Minibinder design against a Phocaeicola tetratricopeptide repeat protein

The starting design is a helical, 90-residue minibinder modelled against a tetratricopeptide repeat family protein from Phocaeicola.

Starting design: GMSLEELIEKLLKQAKESGMDFEEYIEFYKELGKIIYNAGSKETFKLFVKVLAREFREEGYDITEEEVEDELLEAVEKEYEKYIEDEDED

Target: MQADNQPIYTQLEGDILFAMKKYPEAYAAYEKVNQSSIASAATFYSAAKTKQLIEGTDMNEVIALMDSAVARFTKPYTSEAAPYFYERAEIKAQTGKYREAVIDYDTFYDAIGGRVTAAFYLQREQAEIQCKMYQQAINDINKAVEMTPEDVAMWVEKGSVHLRVGQHNEAIEALEKAISLDPKAAAAYRMLGYCQIQLKKQRSLCKFCQSKRTGR

Structure prediction before any mutation:
């Protein structure tokens, strides 16, 4: 009676509306909760998750809700804060803010003491590629294949990143490993063929340069 | 006023009356349990389990609160947790 339970009831109504997939109504409920005394990182996250599911949403507004969620924590960040940085990184990557996403992925990594899976290294690698952080992407995919050496998709991705940076011999090595694990890996064969063509062109240019140097 | 348990019960009845078929209702209560577990208090989650188990028993199922809780916890998933390595892997 003396405690005002209205925000708690509004949160439950939002939760039910969300589970019924009534996202605009759920969002309106969560926004009221976020203006109340029970606002928390979790309630800002609920609003952000809901808003993402509303067609036509300005994703910068979703990021702003995640900014409010992470603001509830102070450095040094621990495992309690980690999920909010991970989710903000995912949202930033979806909106093309790849460098900012990598920063949030790094914060997640540090908050859990670096105890990550191969799947994390792949996720960060994909964002790193999009903002042209190629050496970091190579480091991350190398860790992923070390952790899961039988995962064909990881070897194909390693080949892909080396191909993107013009490291054709390294790409061939990774793609041959992928093919040894799955002889039906069509993407690996296509990339391998491209690498072999590029190496032939490189050898031809070298022969031309050597002939010209000798004055023939 | 209305207790939190009574509110949960009322809202679940309203959701069922919205016209969900059986499969939609299963998806609904698992999603709701996930949301309450991740964002709500431990007290709220316990009340949700209690109300849901009572509802199933009223429908004739021989099920305990513990069995309902176990099913909901199996459905709980946080996307980021698949990126965290278990401490016991060494």
């Amino acid at each position: 009676m003396q405690a005002d339970n209205q925000p708690i009831y509004t949160q439950l109504e939002g939760d039910i509306l969300f589970a019924m997939k009534k996202y605009p109504e759920a969002y309106a409920a969560y926004e009221k909760v976020n203006q109340s005394s029970i606002a928390s990182a979790a309630t800002f996250y609920s609003a952000a998750k809901t808003k993402q599911l509303i067609e036509g949403t300005d994703m910068n507004e979703v990021i702003a809700l995640m900014d409010s969620a992470v603001a509830r924590f102070t450095k040094p960040y621990t495992s309690e804060a980690a999920p909010y940085f991970y989710e903000r990184a995912e949202i930033k990557a979806q909106t093309g803010k790849y460098r900012e996403a990598v920063i949030d992925y790094d914060t997640f990594y540090d908050a859990i003491g670096g105890r990550v899976t191969a799947a994390f290294y792949l996720q960060r690698e994909q964002a790193e590629i999009q903002c042209k952080m190629y050496q970091q992407a190579i480091n991350d995919i190398n860790k992923a294949v070390e952790m899961t050496p039988e995962d064909v998709a990881m070897w194909v991705e390693k080949g892909s990143v080396h191909l993107r940076v013009g490291q054709h011999n390294e790409a061939i090595e990774a793609l041959e490993k992928a093919i040894s694990l799955d002889p039906k890996a069509a993407a690996a064969y296509r990339m391998l063929g491209y690498c072999q063509i590029q190496l032939k062109k490189q050898r031809s240019l070298c022969k031309f340069c050597q002939s010209k140097r000798t004055g023939r | 006023g209305m207790s939190l348990e009574e509110l949960i019960e009322k809202l679940l009845k309203q959701a069922k009356e919205s016209g969900m078929d059986f499969e939609e209702y299963i998806e609904f209560y698992k999603e709701l349990g996930k949301i309450i577990y991740n964002a709500g208090s431990k007290e709220t989650f316990k009340l949700f389990v209690k109300v849901l188990a009572r509802e199933f028993r009223e429908e004739g199922y021989d099920i305990t609160e513990e069995e309902v809780e176990d099913e909901l916890l199996e459905a709980v998933e946080k996307e980021y947790e698949k990126y965290i390595e278990d401490e016991d892997e060494d």

The binder spans two patches. Its helices 1 and 2 lay mostly hydrophobic side chains along a target helix bearing Y9, L12, I16 and M20. Its helix 4 and tail loop rest on target Y86, F108 and I112, with backbone hydrogen bonds to R115 and T117 in a target loop.

All structures and effects here are computed, and none is confirmed by experiment. Each round makes swaps in the template, the best design so far, and is compared with it.

Round 1. With L11->E/L32->I/E85->I, predicted binding is greatly reduced. L11 in helix 1 and L32 in helix 2 originally share target I16, while E85 in the tail pairs its backbone with target R115. The variant cannot be placed reliably, so its contacts are unknown. A charge at position 11, beside target L12, I16 and acidic E13, is a plausible cause. The starting design remains the template.

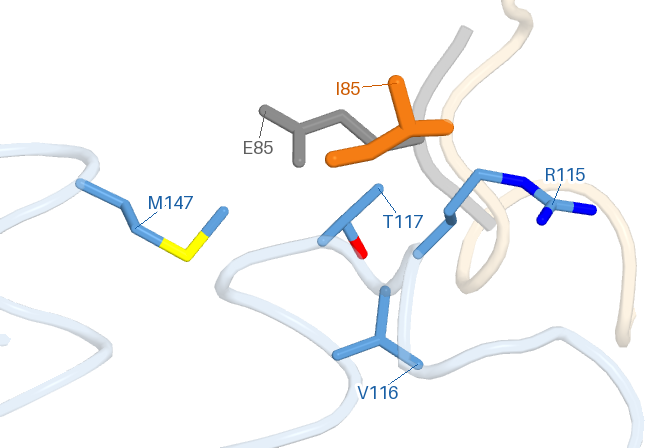
E85->I near target R115, V116 and T117, with the old side chain gray, the new one orange and target residues blue. Each close-up shows one of several predicted models, with close polar atoms joined by dashes; only those that persist from model to model count as bonds in the text.

Round 2. L7->F/E27->D/G40->Y is predicted to bind better. In helix 1, F7 keeps target Y9 and L12 and also reaches E13. Position 27 has no lasting contact before or after. The loop glycine, previously unengaged, becomes a tyrosine that lies against target I8, Q11, L12 and D15, hydrogen bonding to Q11, D15 and the L12 backbone. A ring with a hydroxyl suits this partly polar surface and probably contributes most, though it is not tested alone. All three swaps enter the template.

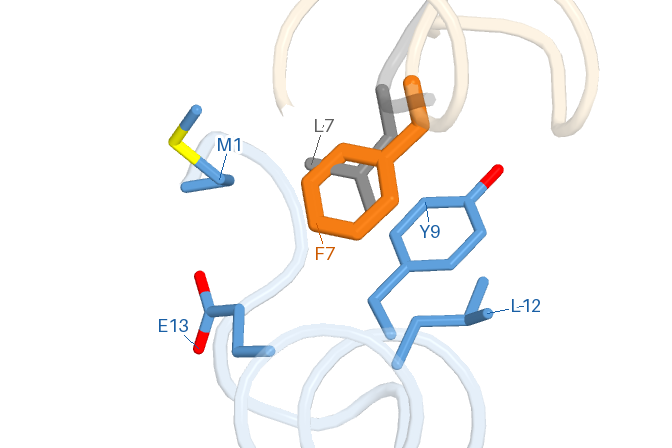
L7->F beside target Y9, L12 and E13.

Round 3. Y83->H leaves predicted binding essentially unchanged. This helix 4 residue keeps its packing and hydrogen bond with target Y86 and its backbone bond to T117, but the smaller ring no longer reaches target A119 and F120. Those outer contacts appear dispensable here. The template keeps Y83.

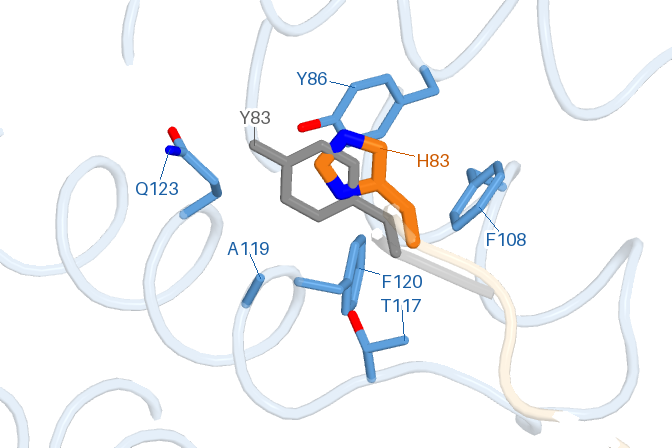
Y83->H among target Y86, T117, A119 and F120.

Round 4. For L4->H/L12->K/E79->P, the predicted effect is strongly negative. The more polar helix 1 residues give up packing on target Y9 and a marginal contact with I16, and binder L11 and A15 lose contacts too. P79 trades a salt bridge with target K49 for contact with Y86. Looser helix 1 packing or proline strain in helix 4 could be responsible. The swaps are dropped.

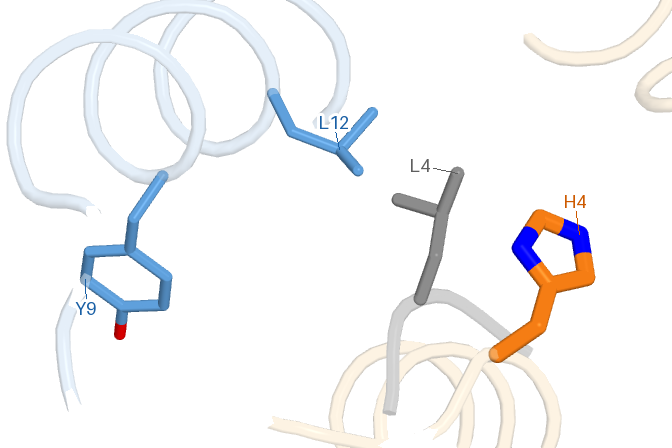
L4->H next to target Y9 and L12.

Round 5. Predicted affinity decreases with L11->M/Q14->R/E31->L/L32->Y. R14 gains a salt bridge to target E13, Y32 hydrogen bonds to the target L12 backbone, and L31 retains target F18 and A19. However, M11 loses target L12 and F7 loses target E13. The new polar bonds may not repay the disturbed packing, and the template stands.

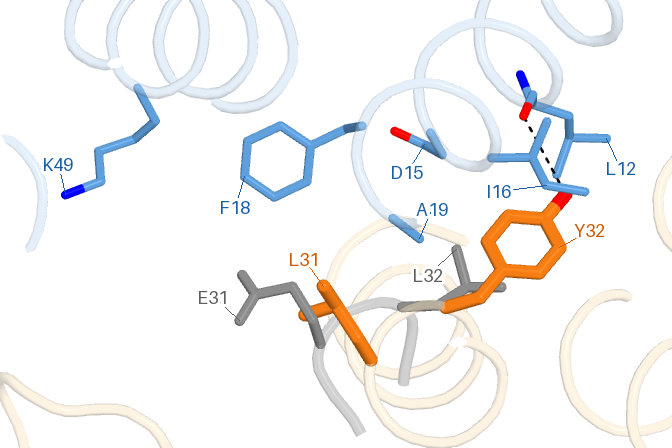
L32->Y/E31->L with target L12, D15, I16, F18 and A19.

Round 6. S3->H/L4->I/L12->F is predicted to bind worse. Loop position 3 still only grazes target Y9, while I4 adds target L12 and F12 settles against target I16. These apparent gains do not explain the decline. Nothing is carried forward.

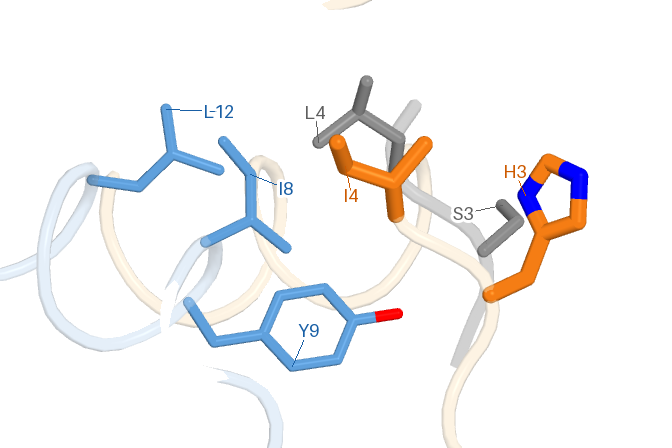
L4->I/S3->H near target I8, Y9 and L12.

Round 7. With I84->F, predicted affinity increases. This tail residue keeps target I112 and exchanges F108 for S79. Its neighbours rearrange: K82 forms a salt bridge with target E87, and Y83 gains target P83 and a hydrogen bond to E87, giving up its bonds to Y86 and T117. Binder Y80 leaves target P83. The single swap accounts for the gain, perhaps because the larger ring reseats the end of helix 4. F84 joins the template.

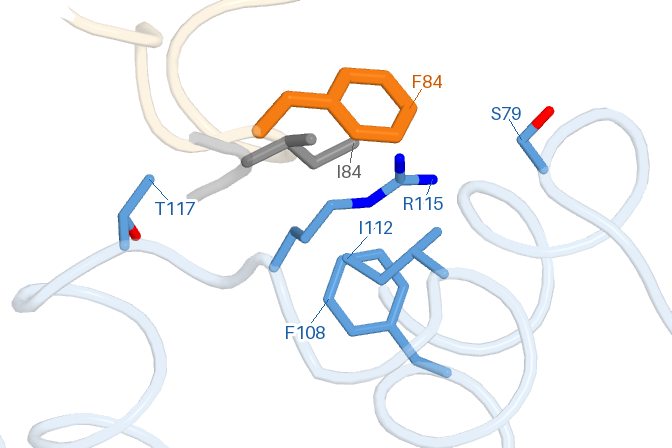
I84->F among target S79, F108 and I112.

Round 8. The predicted effect of L4->M is about neutral. At the start of helix 1, methionine preserves the packing and backbone hydrogen bond with target Y9 and extends to target I8. Either hydrophobic side chain seems adequate, and the template is left as it is.

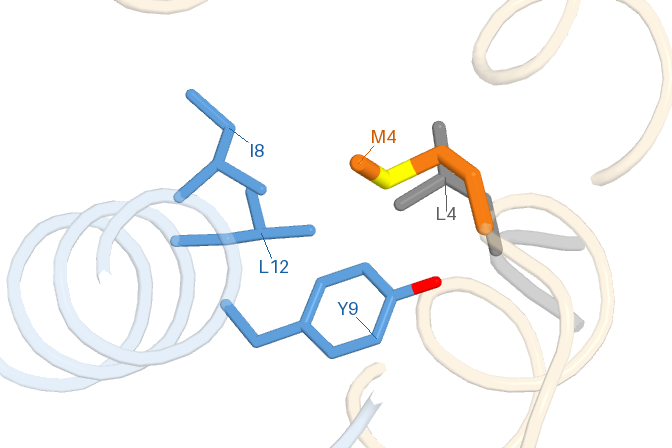
L4->M beside target I8, Y9 and L12.

Round 9. After L11->S/F84->V/E85->D, predicted binding is roughly unchanged. Small S11 holds only target I16, V84 shifts from target S79 to F108, and D85 keeps its backbone bond while adding target V116 and T117. The K82 salt bridge disappears, but Y83 regains its backbone bond to target T117 and binder I8 meets target L12. Gains and losses may cancel. The swaps are not kept.

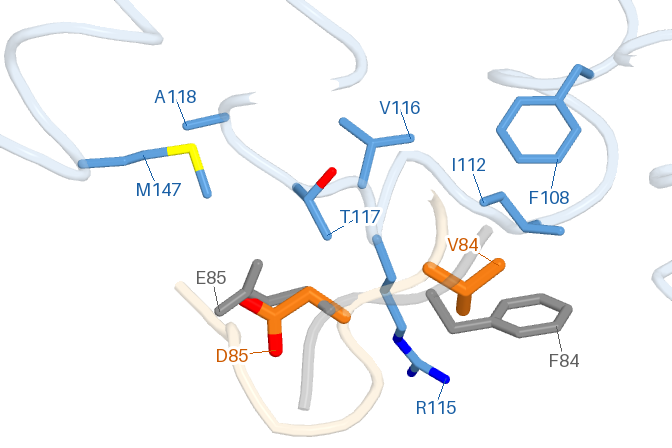
E85->D/F84->V with target F108, I112, R115, V116 and T117.

Round 10. With L4->M/F28->V/A39->H/E85->P, predicted binding is improved. M4 again reaches target I8. In helix 2, V28 releases target I16 but keeps A19 and M20, and H39 rests on target A42. P85 gives up the backbone bond to target R115 and lies along R115, V116 and T117, while K82 adds target Y86 and a salt bridge to E90. Proline may stiffen the tail in a suitable shape. Since M4 alone is neutral, the gain probably lies among the other swaps. All four enter the template.

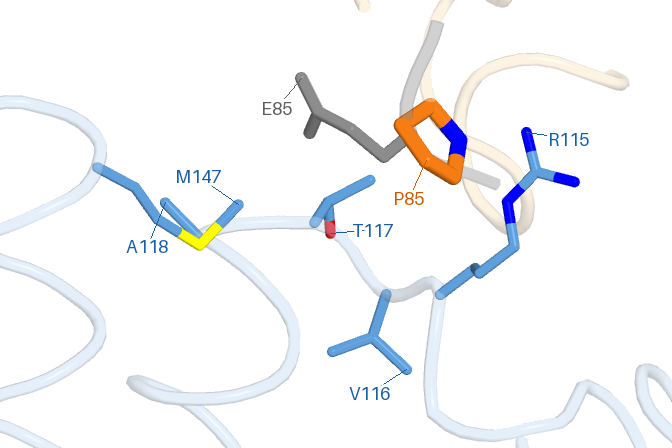
E85->P alongside target R115, V116 and T117.

Round 11. F7->Y/Y40->H/E71->L is predicted to bind about equally well. Y7 loses target E13 but hydrogen bonds to the Y9 backbone. H40 loses the bond to the target L12 backbone yet preserves those to Q11 and D15, suggesting that another polar ring can serve. Position 71 in helix 4 stays out of the interface. The template is retained.

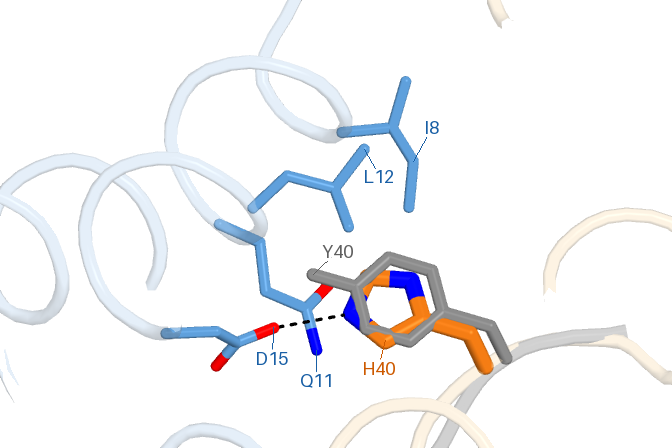
Y40->H among target I8, Q11, L12 and D15.

Round 12. G1->S/L11->F/I35->R/K82->R has a negative predicted effect. S1 remains peripheral. R35 in helix 2 gains a salt bridge to target D15 and hydrogen bonds to Y30 and S46. Meanwhile, F11 moves from target L12 and E13 toward M20, and A15 loses target I16 and M20. R82 keeps both salt bridges but leaves target Y86. Crowding by F11 may outweigh the polar gains, and the swaps are discarded.

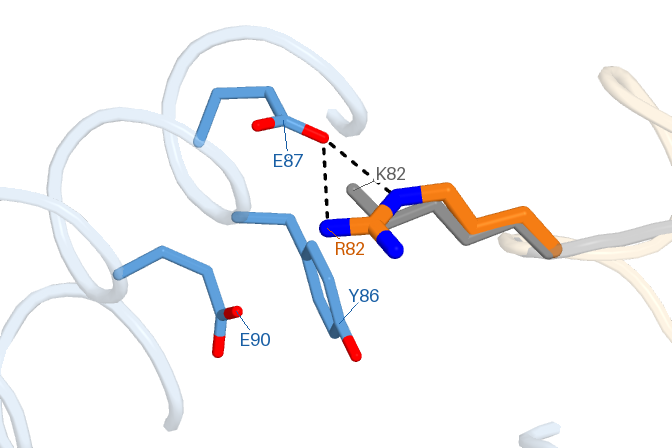
K82->R near target Y86, E87 and E90.

Round 13. Predicted binding is reduced by F7->A/S18->A/K82->L/F84->L. A7 is too short to reach target L12 and E13, and position 18 stays marginal. Uncharged L82 forfeits the salt bridges to target E87 and E90, though its backbone bonds to T117. L84 exchanges target S79 and P83 for F108, and Y83 loses target E87. Either patch could account for the decline. The template stands.

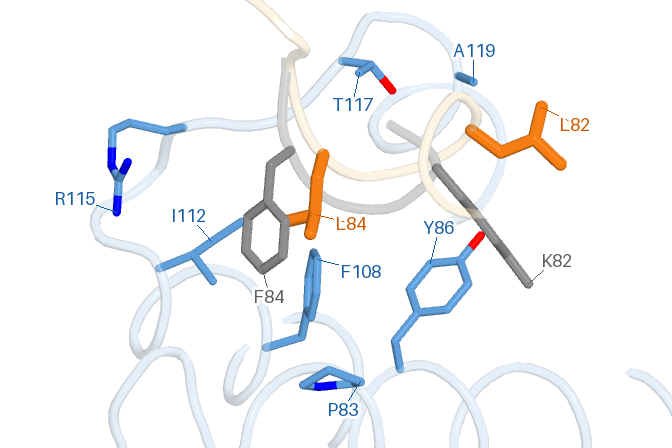
K82->L/F84->L with target P83, Y86, F108, I112 and T117.

Round 14. With S3->T/F7->L/I8->A, predicted affinity decreases sharply. L7 loses target E13, and positions 3 and 8 lose faint contacts. M4 also loses target I8 and its backbone bond to Y9, while A15 leaves target I16. The direct losses look small for such a drop, so the smaller side chains may unsettle helix 1 as a whole. None is kept.

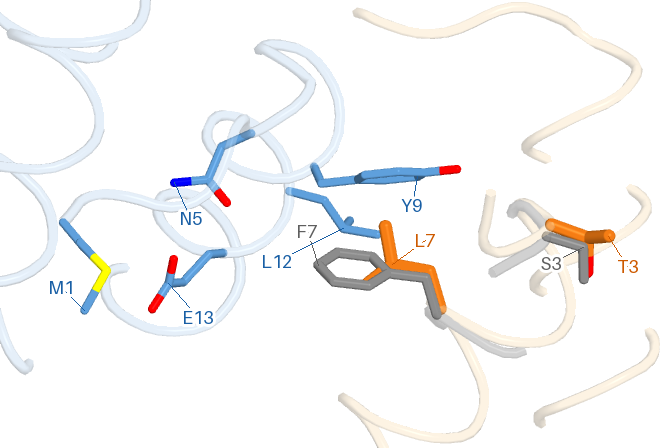
F7->L/S3->T beside target Y9, L12 and E13.

Round 15. L11->F/L12->V/E31->D is predicted to bind far worse. As in round 12, F11 shifts toward target M20 and A15 loses its packing, which supports the crowding explanation. V12 makes no lasting contact, shorter D31 loses target F18 and only brushes A19, and M2 loses its backbone bond to target Y9. The swaps are dropped.

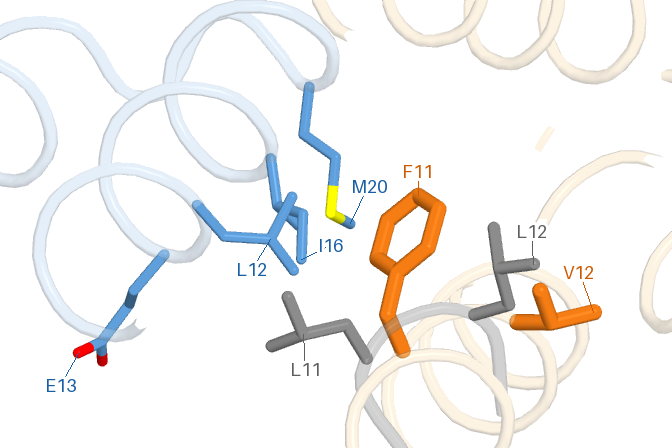
L11->F/L12->V facing target L12, E13, I16 and M20.

The best design is the round 10 template, carrying L4->M/L7->F/E27->D/F28->V/A39->H/G40->Y/I84->F/E85->P. It is predicted to bind far better than the start, with a confidently modelled interface.

Final design: GMSMEEFIEKLLKQAKESGMDFEEYIDVYKELGKIIYNHYSKETFKLFVKVLAREFREEGYDITEEEVEDELLEAVEKEYEKYFPDEDED

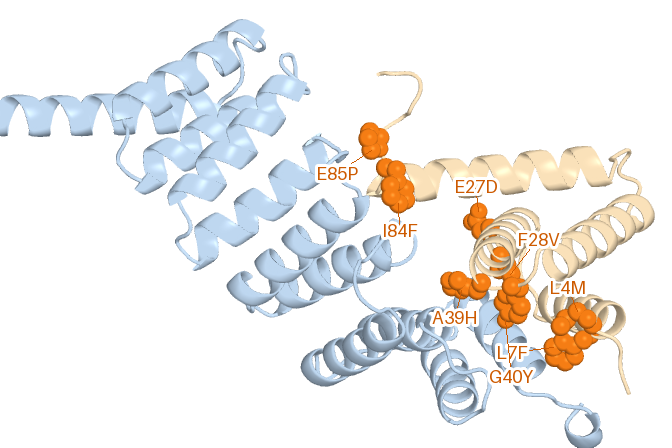
The whole final complex, with the target pale blue, the binder pale orange and side chains that differ from the start as orange spheres.

Along the target helix from I8 to M20, the predictions favor closely fitted hydrophobic packing: leucine or methionine at binder position 4, an aromatic ring at 7, and leucines at 11 and 32. At binder position 40, they favor tyrosine or histidine, which can hydrogen bond to target Q11 and D15.

At the other patch, they favor a positive side chain at binder position 82 facing target E87 and E90, a polar ring at 83, and phenylalanine at 84, the only gain isolated by a single swap. Proline at 85 fits along the target loop.

The changes to avoid are less certain, since each comes from a combined variant. Predicted binding falls in designs with glutamate or phenylalanine at binder position 11, a smaller nonaromatic residue replacing F7, aspartate at 31, proline at 79 or leucine at 82. Extra salt bridges do not rescue designs whose helix 1 packing is disturbed.